# Nanobody designs against a MIP18 family-like domain-containing protein

Target, a MIP18 family-like domain-containing protein from Actinomycetes: MTTPTTPSPTTVADVEEAMRDVIDPELGINVVDLGLVYGIMLEQNTAVIDMTLTSAACPLTDVIEDQSAQALDGLVDGFRINWVWMPPWGPEKITSDGREQMRALGFNI

Starting nanobody, numbered sequentially along its chain: QLQLVESGGGLVQAGGSMRLSCAASRNTYFIYMGWHRQAPGKQRELVAKISPAYIRYADSVKGRFTISRDNTKNTVYLQMNSLKVEDTAVYYCAARDLYTLEEYWGQGTQVTVSS

In silico complex, binder last:
């Protein structure tokens, strides 16, 4: 017998943690550790996620949308990604865990 | 100034093979490197692109062309097998710098496939 699901409200932190399952298709590192998630809001259990990409010239937004749908399934009633390009992304937004992964890929960061 | 320098182009008979190389003029880190081509009277099109987690090919070259990358030399290669007259084009190297997010382009190298 599995433990019953505890009824507690989904938080912004829950959504952020779920987004760690969403992988930037070019670098292979999750969007949170790359600093691509600029903000998260919850509107009546619908997540509104402000995101950017490292490359506007080759956007794979459909891939990110599909992964986000899978990552957020069962956590929220719906979601919307609001693609933003300001402020411009830079490598300084990468988290310490993201930098370790980048170094494993050979980046001197 | 960062420059991308292509090499390896030339004339080859249909069915033959050719290997293109592209090297950066200084050390930096690229999110991706890749190849585009432009045939006479046509628009420039993606041929192949390689990043740490992703390789993409144009449908017209899948199974015949192989892209590879040497990160220690900031060099990308395009192995072209089973060449067709339709592959005749100027081939351009392109790369996106991690730090500036700018995309750089080479001057191009001519590939001519004769029947």
């Amino acid at each position: 017998m599995t433990t019953p699901t505890t009824p507690s409200p989904t938080t912004v932190a829950d959504v952020e943690e779920a987004m760690r399952d969403v992988i930037d298709p070019e670098l292979g590192i999750n969007v949170v550790d790359l600093g691509l998630v600029y903000g998260i809001m919850l509107e009546q259990n619908t997540a509104v996620i402000d995101m950017t990409l490292t490359s506007a010239a080759c956007p794979l937004t459909d891939v990110i949308e599909d992964q986000s749908a899978q990552a957020l399934d069962g956590l929220v009633d719906g979601f919307r990604i609001n693609w933003v390009w300001m402020p411009p992304w830079g490598p300084e937004k990468i988290t310490s865990d993201g930098r370790e992964q980048m170094r494993a890929l050979g980046f001197n960061i | 100034q960062l420059q991308l320098v292509e090499s390896g182009g030339g004339l080859v008979q249909a069915g033959g093979s050719m290997r293109l190389s592209c090297a950066a003029s200084r050390n930096t880190y690229f999110i991706y490197m890749g190849w585009h081509r432009q045939a006479p009277g046509k628009q420039r099109e993606l041929v192949a692109k390689i990043s740490p987690a992703y390789i993409r090919y144009a449908d017209s070259v899948k199974g015949r062309f192989t892209i590879s990358r040497d990160n220690t030399k900031n060099t990308v290669y395009l192995q072209m097998n089973s060449l067709k007259v339709e592959d005749t084009a100027v081939y351009y190297c392109a790369a996106r710098d991690l730090y500036t997010l700018e995309e750089y382009w080479g001057q191009g190298t001519q590939v001519t496939v004769s029947s």

Every structure and binding outcome described here is a computational prediction, not a measurement.

## CDR1 and CDR3 near target Phe107

Design 1 makes the change Y29D in CDR1, and predicted affinity rises. The starting nanobody has no reliable placement on the target, whereas this design does: binder Asp29 rests against target Phe107 and hydrogen-bonds to the backbone of target Asn108. A short hydrogen-bond acceptor may help fix the loop there. This design becomes the incumbent, the best so far, on which changes are made and judged.

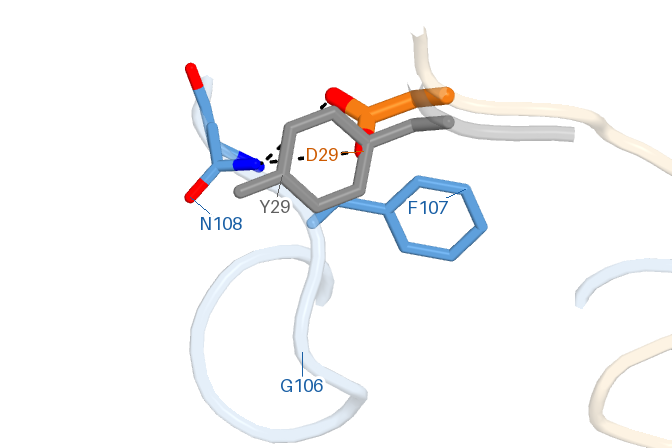
Y29D beside target Gly106, Phe107 and Asn108, with the old side chain gray, the new one orange and target residues blue. Dashes in these pictures mark polar contacts in a single prediction; the description keeps to bonds found in a majority of the models.

Design 2 combines D29V with L98W in CDR3, for a large predicted loss. In the incumbent, binder Leu98 sits against target Trp89, Met102 and Phe107; the variant cannot be placed with confidence. Valine lacks aspartate's hydrogen-bonding group and tryptophan may crowd the hydrophobic patch, so either change could be responsible.

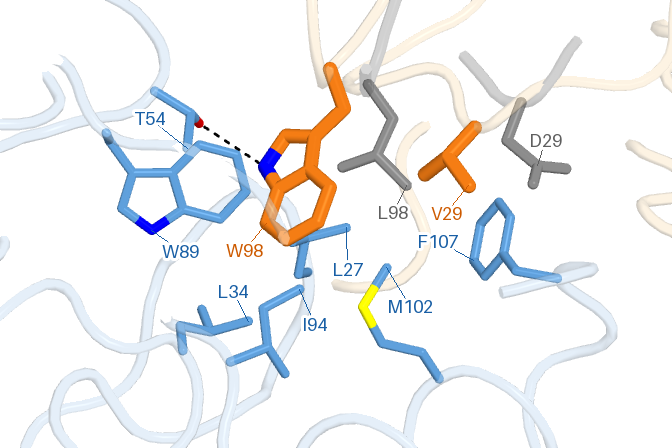
L98W and D29V, with target residues including Trp89, Met102 and Phe107.

## Around target Pro25, Glu26 and Leu27

Design 3, Y54R in CDR2, is predicted to weaken binding greatly. Binder Tyr54 lies against target Pro25, and with arginine there is no dependable model of the complex. A positive charge might seem suited to nearby target Glu26, but no such benefit appears.

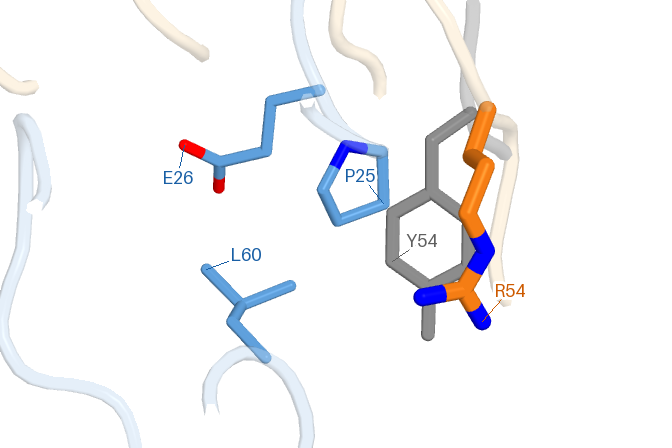
Y54R overlaid on the incumbent's pose, near target Pro25, Glu26 and Leu60.

Design 4 carries Y32F in CDR1, and the predicted effect is strongly negative. Binder Tyr32 contacts target Glu26, and removing only its hydroxyl leaves the binding mode unresolved. This suggests that a polar group on the ring matters beside the acidic side chain.

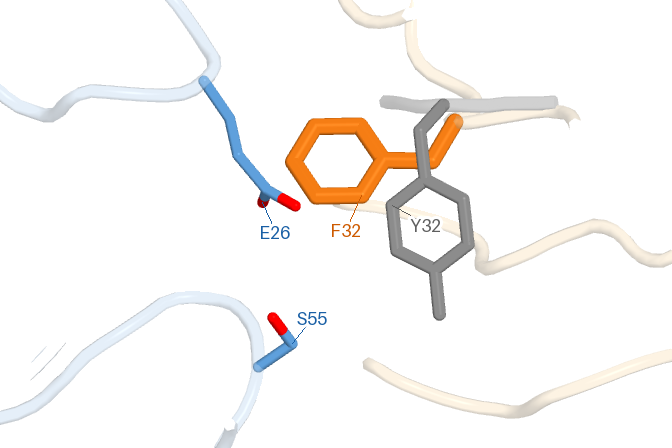
Y32F overlaid on the incumbent's pose, near target Glu26 and Ser55.

Design 5 pairs Y54W with L101H in CDR3 and is predicted to be very harmful. The incumbent sets Tyr54 against target Pro25 and Leu101 against target Trp89, but the variant finds no convincing position. The larger ring may fit poorly, or the more polar histidine may be a poor substitute for leucine; the two effects cannot be separated.

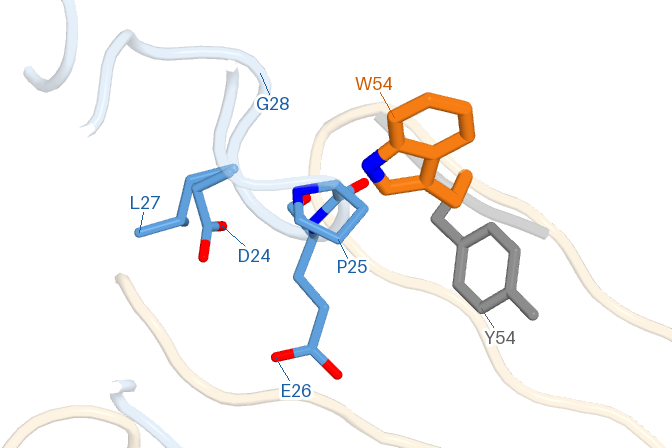
Y54W overlaid on the incumbent's pose, near target Pro25, Glu26 and Leu27.

With Y32K, design 6, predicted affinity falls sharply. The ring that meets target Glu26 is gone, and the placement is again uncertain. Although lysine could in principle pair with glutamate, a flexible, charged chain apparently cannot stand in for a polar aromatic group.

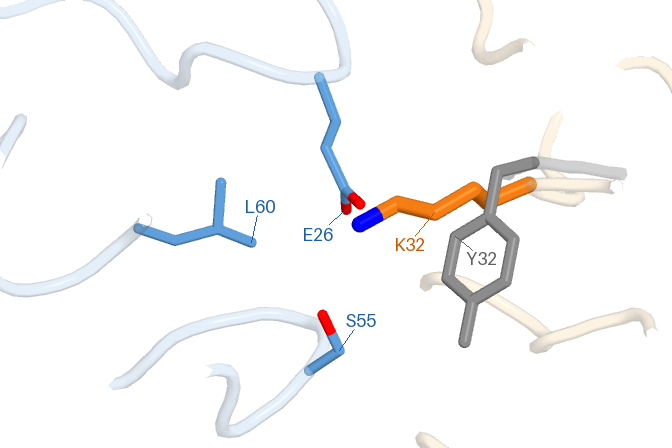
Y32K overlaid on the incumbent's pose, near target Glu26, Ser55 and Leu60.

Design 7 makes two CDR2 changes, P52S and R56T, which together are predicted to be harmless but bring no gain. Binder Pro52 touches target Leu27 and Phe107, while serine keeps only Phe107. Binder Arg56 merely grazes target Pro59, and threonine has no consistent partner. Elsewhere, binder Leu98 loses target Met102, and Lys73 of the binder's framework gains a hydrogen bond to the backbone of target Leu105. These shifts may cancel out, and the incumbent stays.

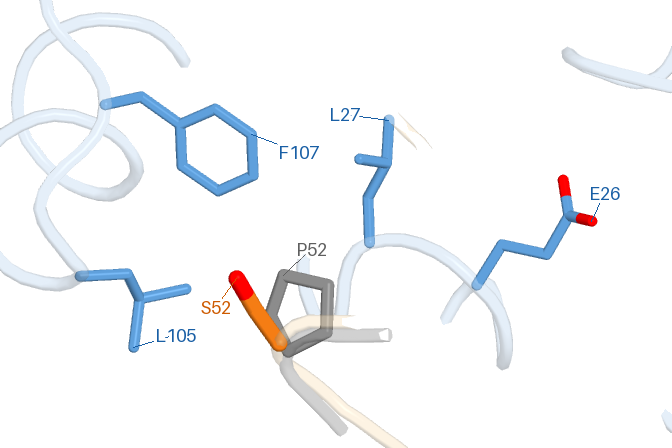
P52S with target Glu26, Leu27, Leu105 and Phe107.

Design 8, Y54D, yields a predicted gain. Where tyrosine lies against target Pro25, aspartate only brushes Pro25 and Glu26, and the hydrogen bond from binder Lys73 to the backbone of target Leu105 appears. That bond also forms in design 7 without a net benefit, so it is at most a partial explanation. Given the results with arginine and tryptophan, a short side chain may let CDR2 settle more comfortably. Y54D is carried forward alongside Y29D.

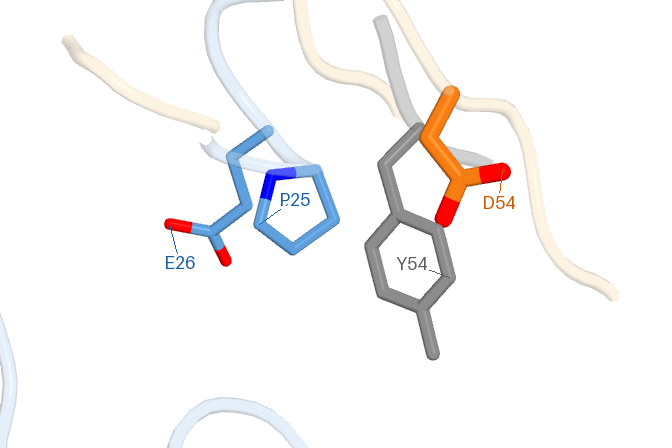
Y54D with target Pro25 and Glu26.

Design 9 joins S51G in CDR2 to R96Y in CDR3, and predicted affinity drops steeply. In the incumbent, Ser51 contacts target Glu26 and hydrogen-bonds to its backbone, while binder Arg96 rests on target Ser55. The variant has no trustworthy placement. Glycine may loosen CDR2, or a rigid ring may sit badly in place of arginine.

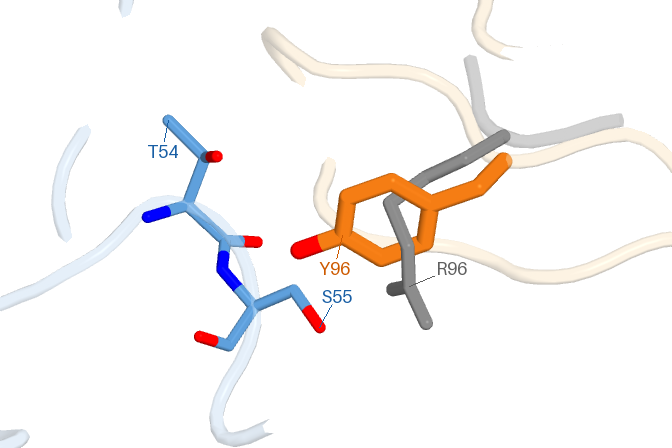
R96Y overlaid on the incumbent's pose, near target Thr54 and Ser55.

In design 10, P52W is predicted to weaken binding. The incumbent's Pro52 meets target Leu27, Leu105 and Phe107. Tryptophan exchanges target Leu105 for Gly106 and adds a hydrogen bond between its own backbone and that of target Glu26. However, binder Ile31 loses target Thr54, binder Ala53 loses target Leu27, and binder Lys73 loses its hydrogen bond. The bulky ring seems to make its contacts by displacing others.

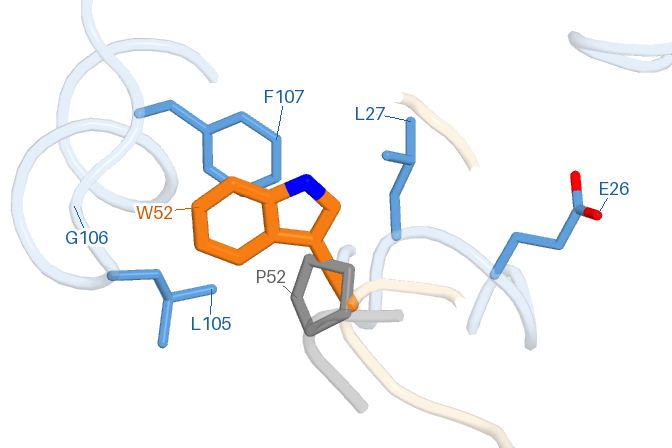
P52W with target Glu26, Leu27, Leu105, Gly106 and Phe107.

Design 11 introduces S51H with Y99T in CDR3, and the result is a large predicted loss. Binder Tyr99 lies on target Pro91 and hydrogen-bonds to the backbone of target Asn108, but the variant's complex is too uncertain to assign contacts. Histidine may be too large for the space serine occupies beside target Glu26, although the loss of tyrosine could contribute.

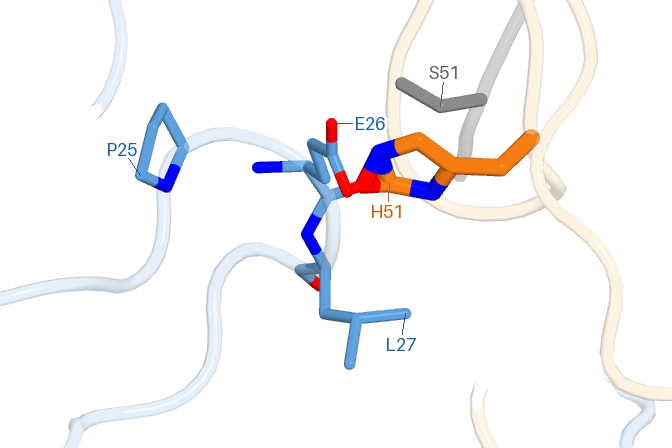
S51H with target Pro25, Glu26 and Leu27.

## Between target Glu26, Thr54 and Trp89

Design 12 carries I31V in CDR1, and the predicted effect is negative. Binder Ile31 spans target Glu26 and Thr54, whereas valine, one carbon smaller, reaches only Glu26. The extra reach of isoleucine probably matters for filling the space between these two target loops.

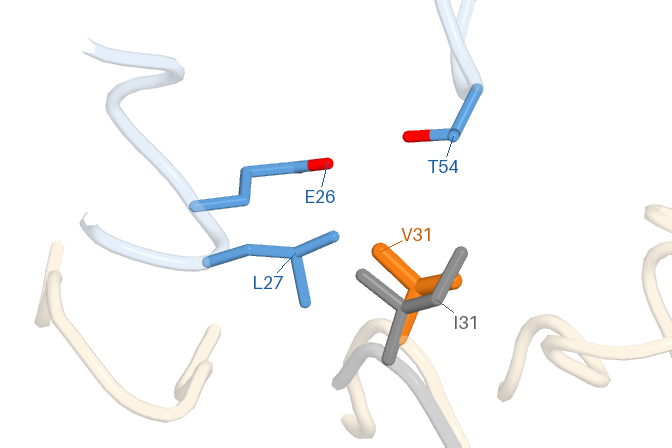
I31V with target Glu26, Leu27 and Thr54.

D29R and L98T, the changes in design 13, are together predicted to be very harmful. No reliable binding mode remains. Arginine reverses the charge and lengthens the side chain next to the backbone of target Asn108, while threonine offers less hydrophobic surface than leucine to target Trp89, Met102 and Phe107. Either is a plausible cause.

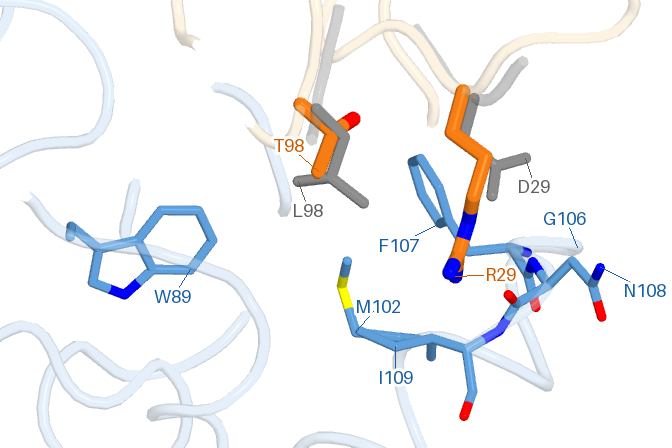
L98T and D29R overlaid on the incumbent's pose, near target Trp89, Met102, Phe107 and Asn108.

Design 14 combines I31S and L101R, and predicted affinity falls a long way. Binder Ser31 hydrogen-bonds to target Glu26 but lacks isoleucine's contact with Thr54. Binder Arg101 keeps leucine's contact with target Thr54 and adds a backbone hydrogen bond to it, but gives up target Trp89.

The rest of the interface also shifts. Binder Arg96 forms a salt bridge with target Glu26, binder Leu98 trades target Trp89 for Leu27, binder Tyr99 meets Trp89, and binder Asp29 loses its bond to target Asn108. The new polar interactions appear not to repay the loss of the original packing.

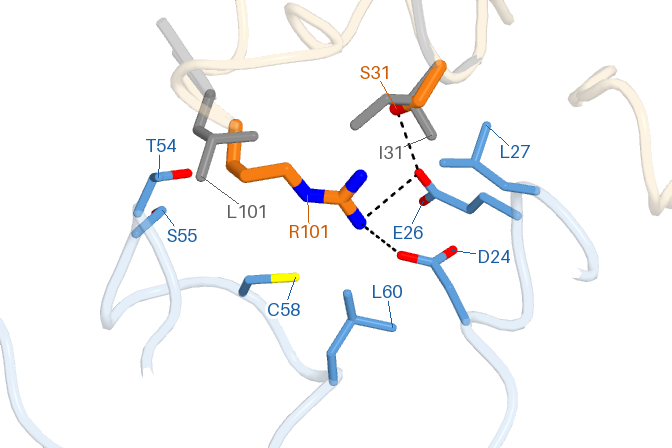
L101R and I31S, with the incumbent overlaid on the new pose, near target Glu26, Leu27, Thr54 and Ser55.

## The target's Glu26 and Asn108 loops

Design 15 makes the changes S51A and R96E, with a strongly negative predicted effect. The nanobody's position on the target becomes doubtful. Alanine lacks serine's hydroxyl for bonding to the backbone of target Glu26, and glutamate reverses the charge beside target Ser55. This design alone cannot show whether one change or their combination is at fault.

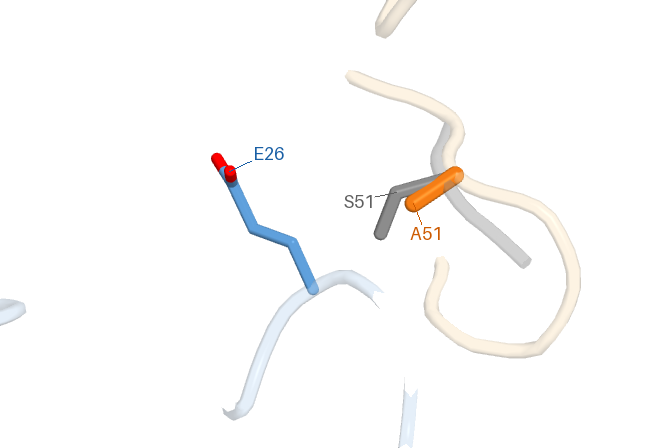
S51A overlaid on the incumbent's pose, beside target Glu26.

Design 16, D29I with S51H, is predicted to weaken binding severely. Both changes replace small polar residues that hydrogen-bond to the target backbone, at Asn108 and Glu26 respectively, and no credible complex emerges. Every design that replaces binder Asp29 or introduces His51 fares this way, but each contains a second change, so neither effect is isolated.

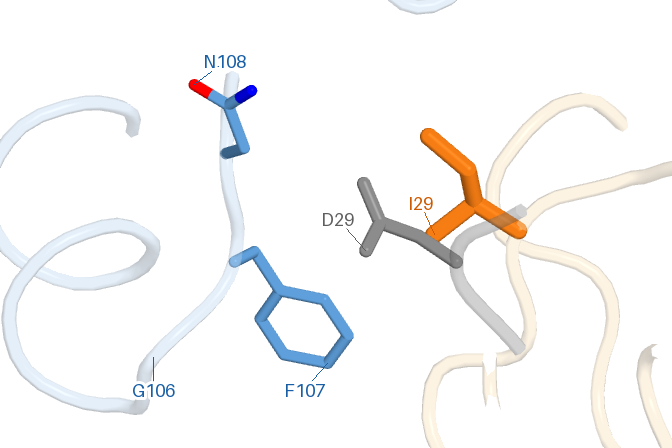
D29I with target Gly106, Phe107 and Asn108.

Design 17 pairs Y32W with S51A and is predicted to strengthen binding. Binder Trp32 only skims target Glu26, as Tyr32 does in the incumbent. Binder Ala51 stays against Glu26 without serine's hydrogen bond, which is therefore dispensable here. Binder Arg96 gains a hydrogen bond to the backbone of target Thr54, while binder Ala53 loses target Leu27.

Tryptophan, like tyrosine and unlike phenylalanine or lysine, combines a ring with a hydrogen-bond donor, which may suit this position. The contacts do not clearly explain the gain, and neither change can take sole credit. Both enter the incumbent.

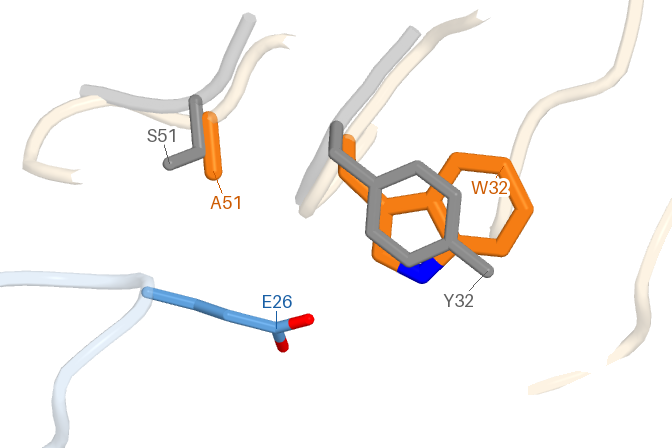
S51A and Y32W beside target Glu26.

## CDR3 near target Ser55 and Pro91

Design 18 combines R96E and Y99A, and the predicted effect is positive. Binder Glu96 gives up arginine's contacts with target Thr54 and Ser55 and sits close to the like charge of target Glu26. Binder Ala99 scarcely reaches target Pro91 and lacks tyrosine's hydrogen bond to target Asn108.

These contacts do not account for the improvement. Removing two large side chains may ease the fit of CDR3, but R96E is also part of the large predicted loss in design 15, so it cannot be called helpful by itself. Both changes are kept.

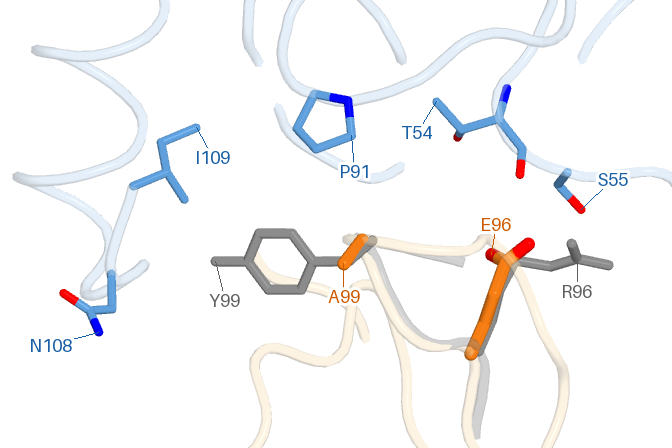
R96E and Y99A with target Thr54, Ser55, Pro91, Asn108 and Ile109.

## The whole interface

Design 18 is the best overall, with a large predicted gain over the starting nanobody and a confidently modelled interface. It carries Y29D, Y32W, S51A, Y54D, R96E and Y99A.

Final sequence: QLQLVESGGGLVQAGGSMRLSCAASRNTDFIWMGWHRQAPGKQRELVAKIAPADIRYADSVKGRFTISRDNTKNTVYLQMNSLKVEDTAVYYCAAEDLATLEEYWGQGTQVTVSS

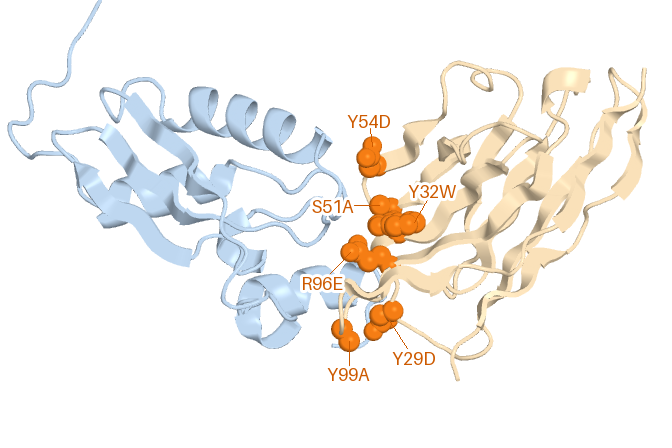
The final complex, with the target pale blue, the binder pale orange and the side chains that differ from the start shown as orange spheres.

The predictions favor medium-sized hydrophobic side chains at the center of the interface. Binder Leu98 covers target Trp89, Met102 and Phe107, and binder Leu101 meets target Thr54 and Trp89. Binder Ile31 spans target Glu26, Leu27 and Thr54, where valine seems too short. Binder Pro52 fits against target Leu27, Leu105 and Phe107; serine is tolerated there alongside R56T, but tryptophan is disfavored.

Polar contacts surround this center. Binder Asp29 and Lys73 hydrogen-bond to the target backbone at Asn108 and Leu105, respectively. Target Glu26 forms a salt bridge with binder Lys49 and a backbone hydrogen bond with binder Ala53. Near that glutamate, the models prefer a binder with a small residue such as alanine or serine at position 51, a ring bearing a polar group at 32, and a short aspartate at 54. Binder positions 96 and 99 need not keep their large side chains when changed together.

The predictions argue against placing positive charge at binder position 32 or 54 simply because target Glu26 is close. With less certainty, since the evidence comes from paired changes, they also argue against adding bulk at binder position 51 and against replacing binder Asp29, Leu98 or Leu101.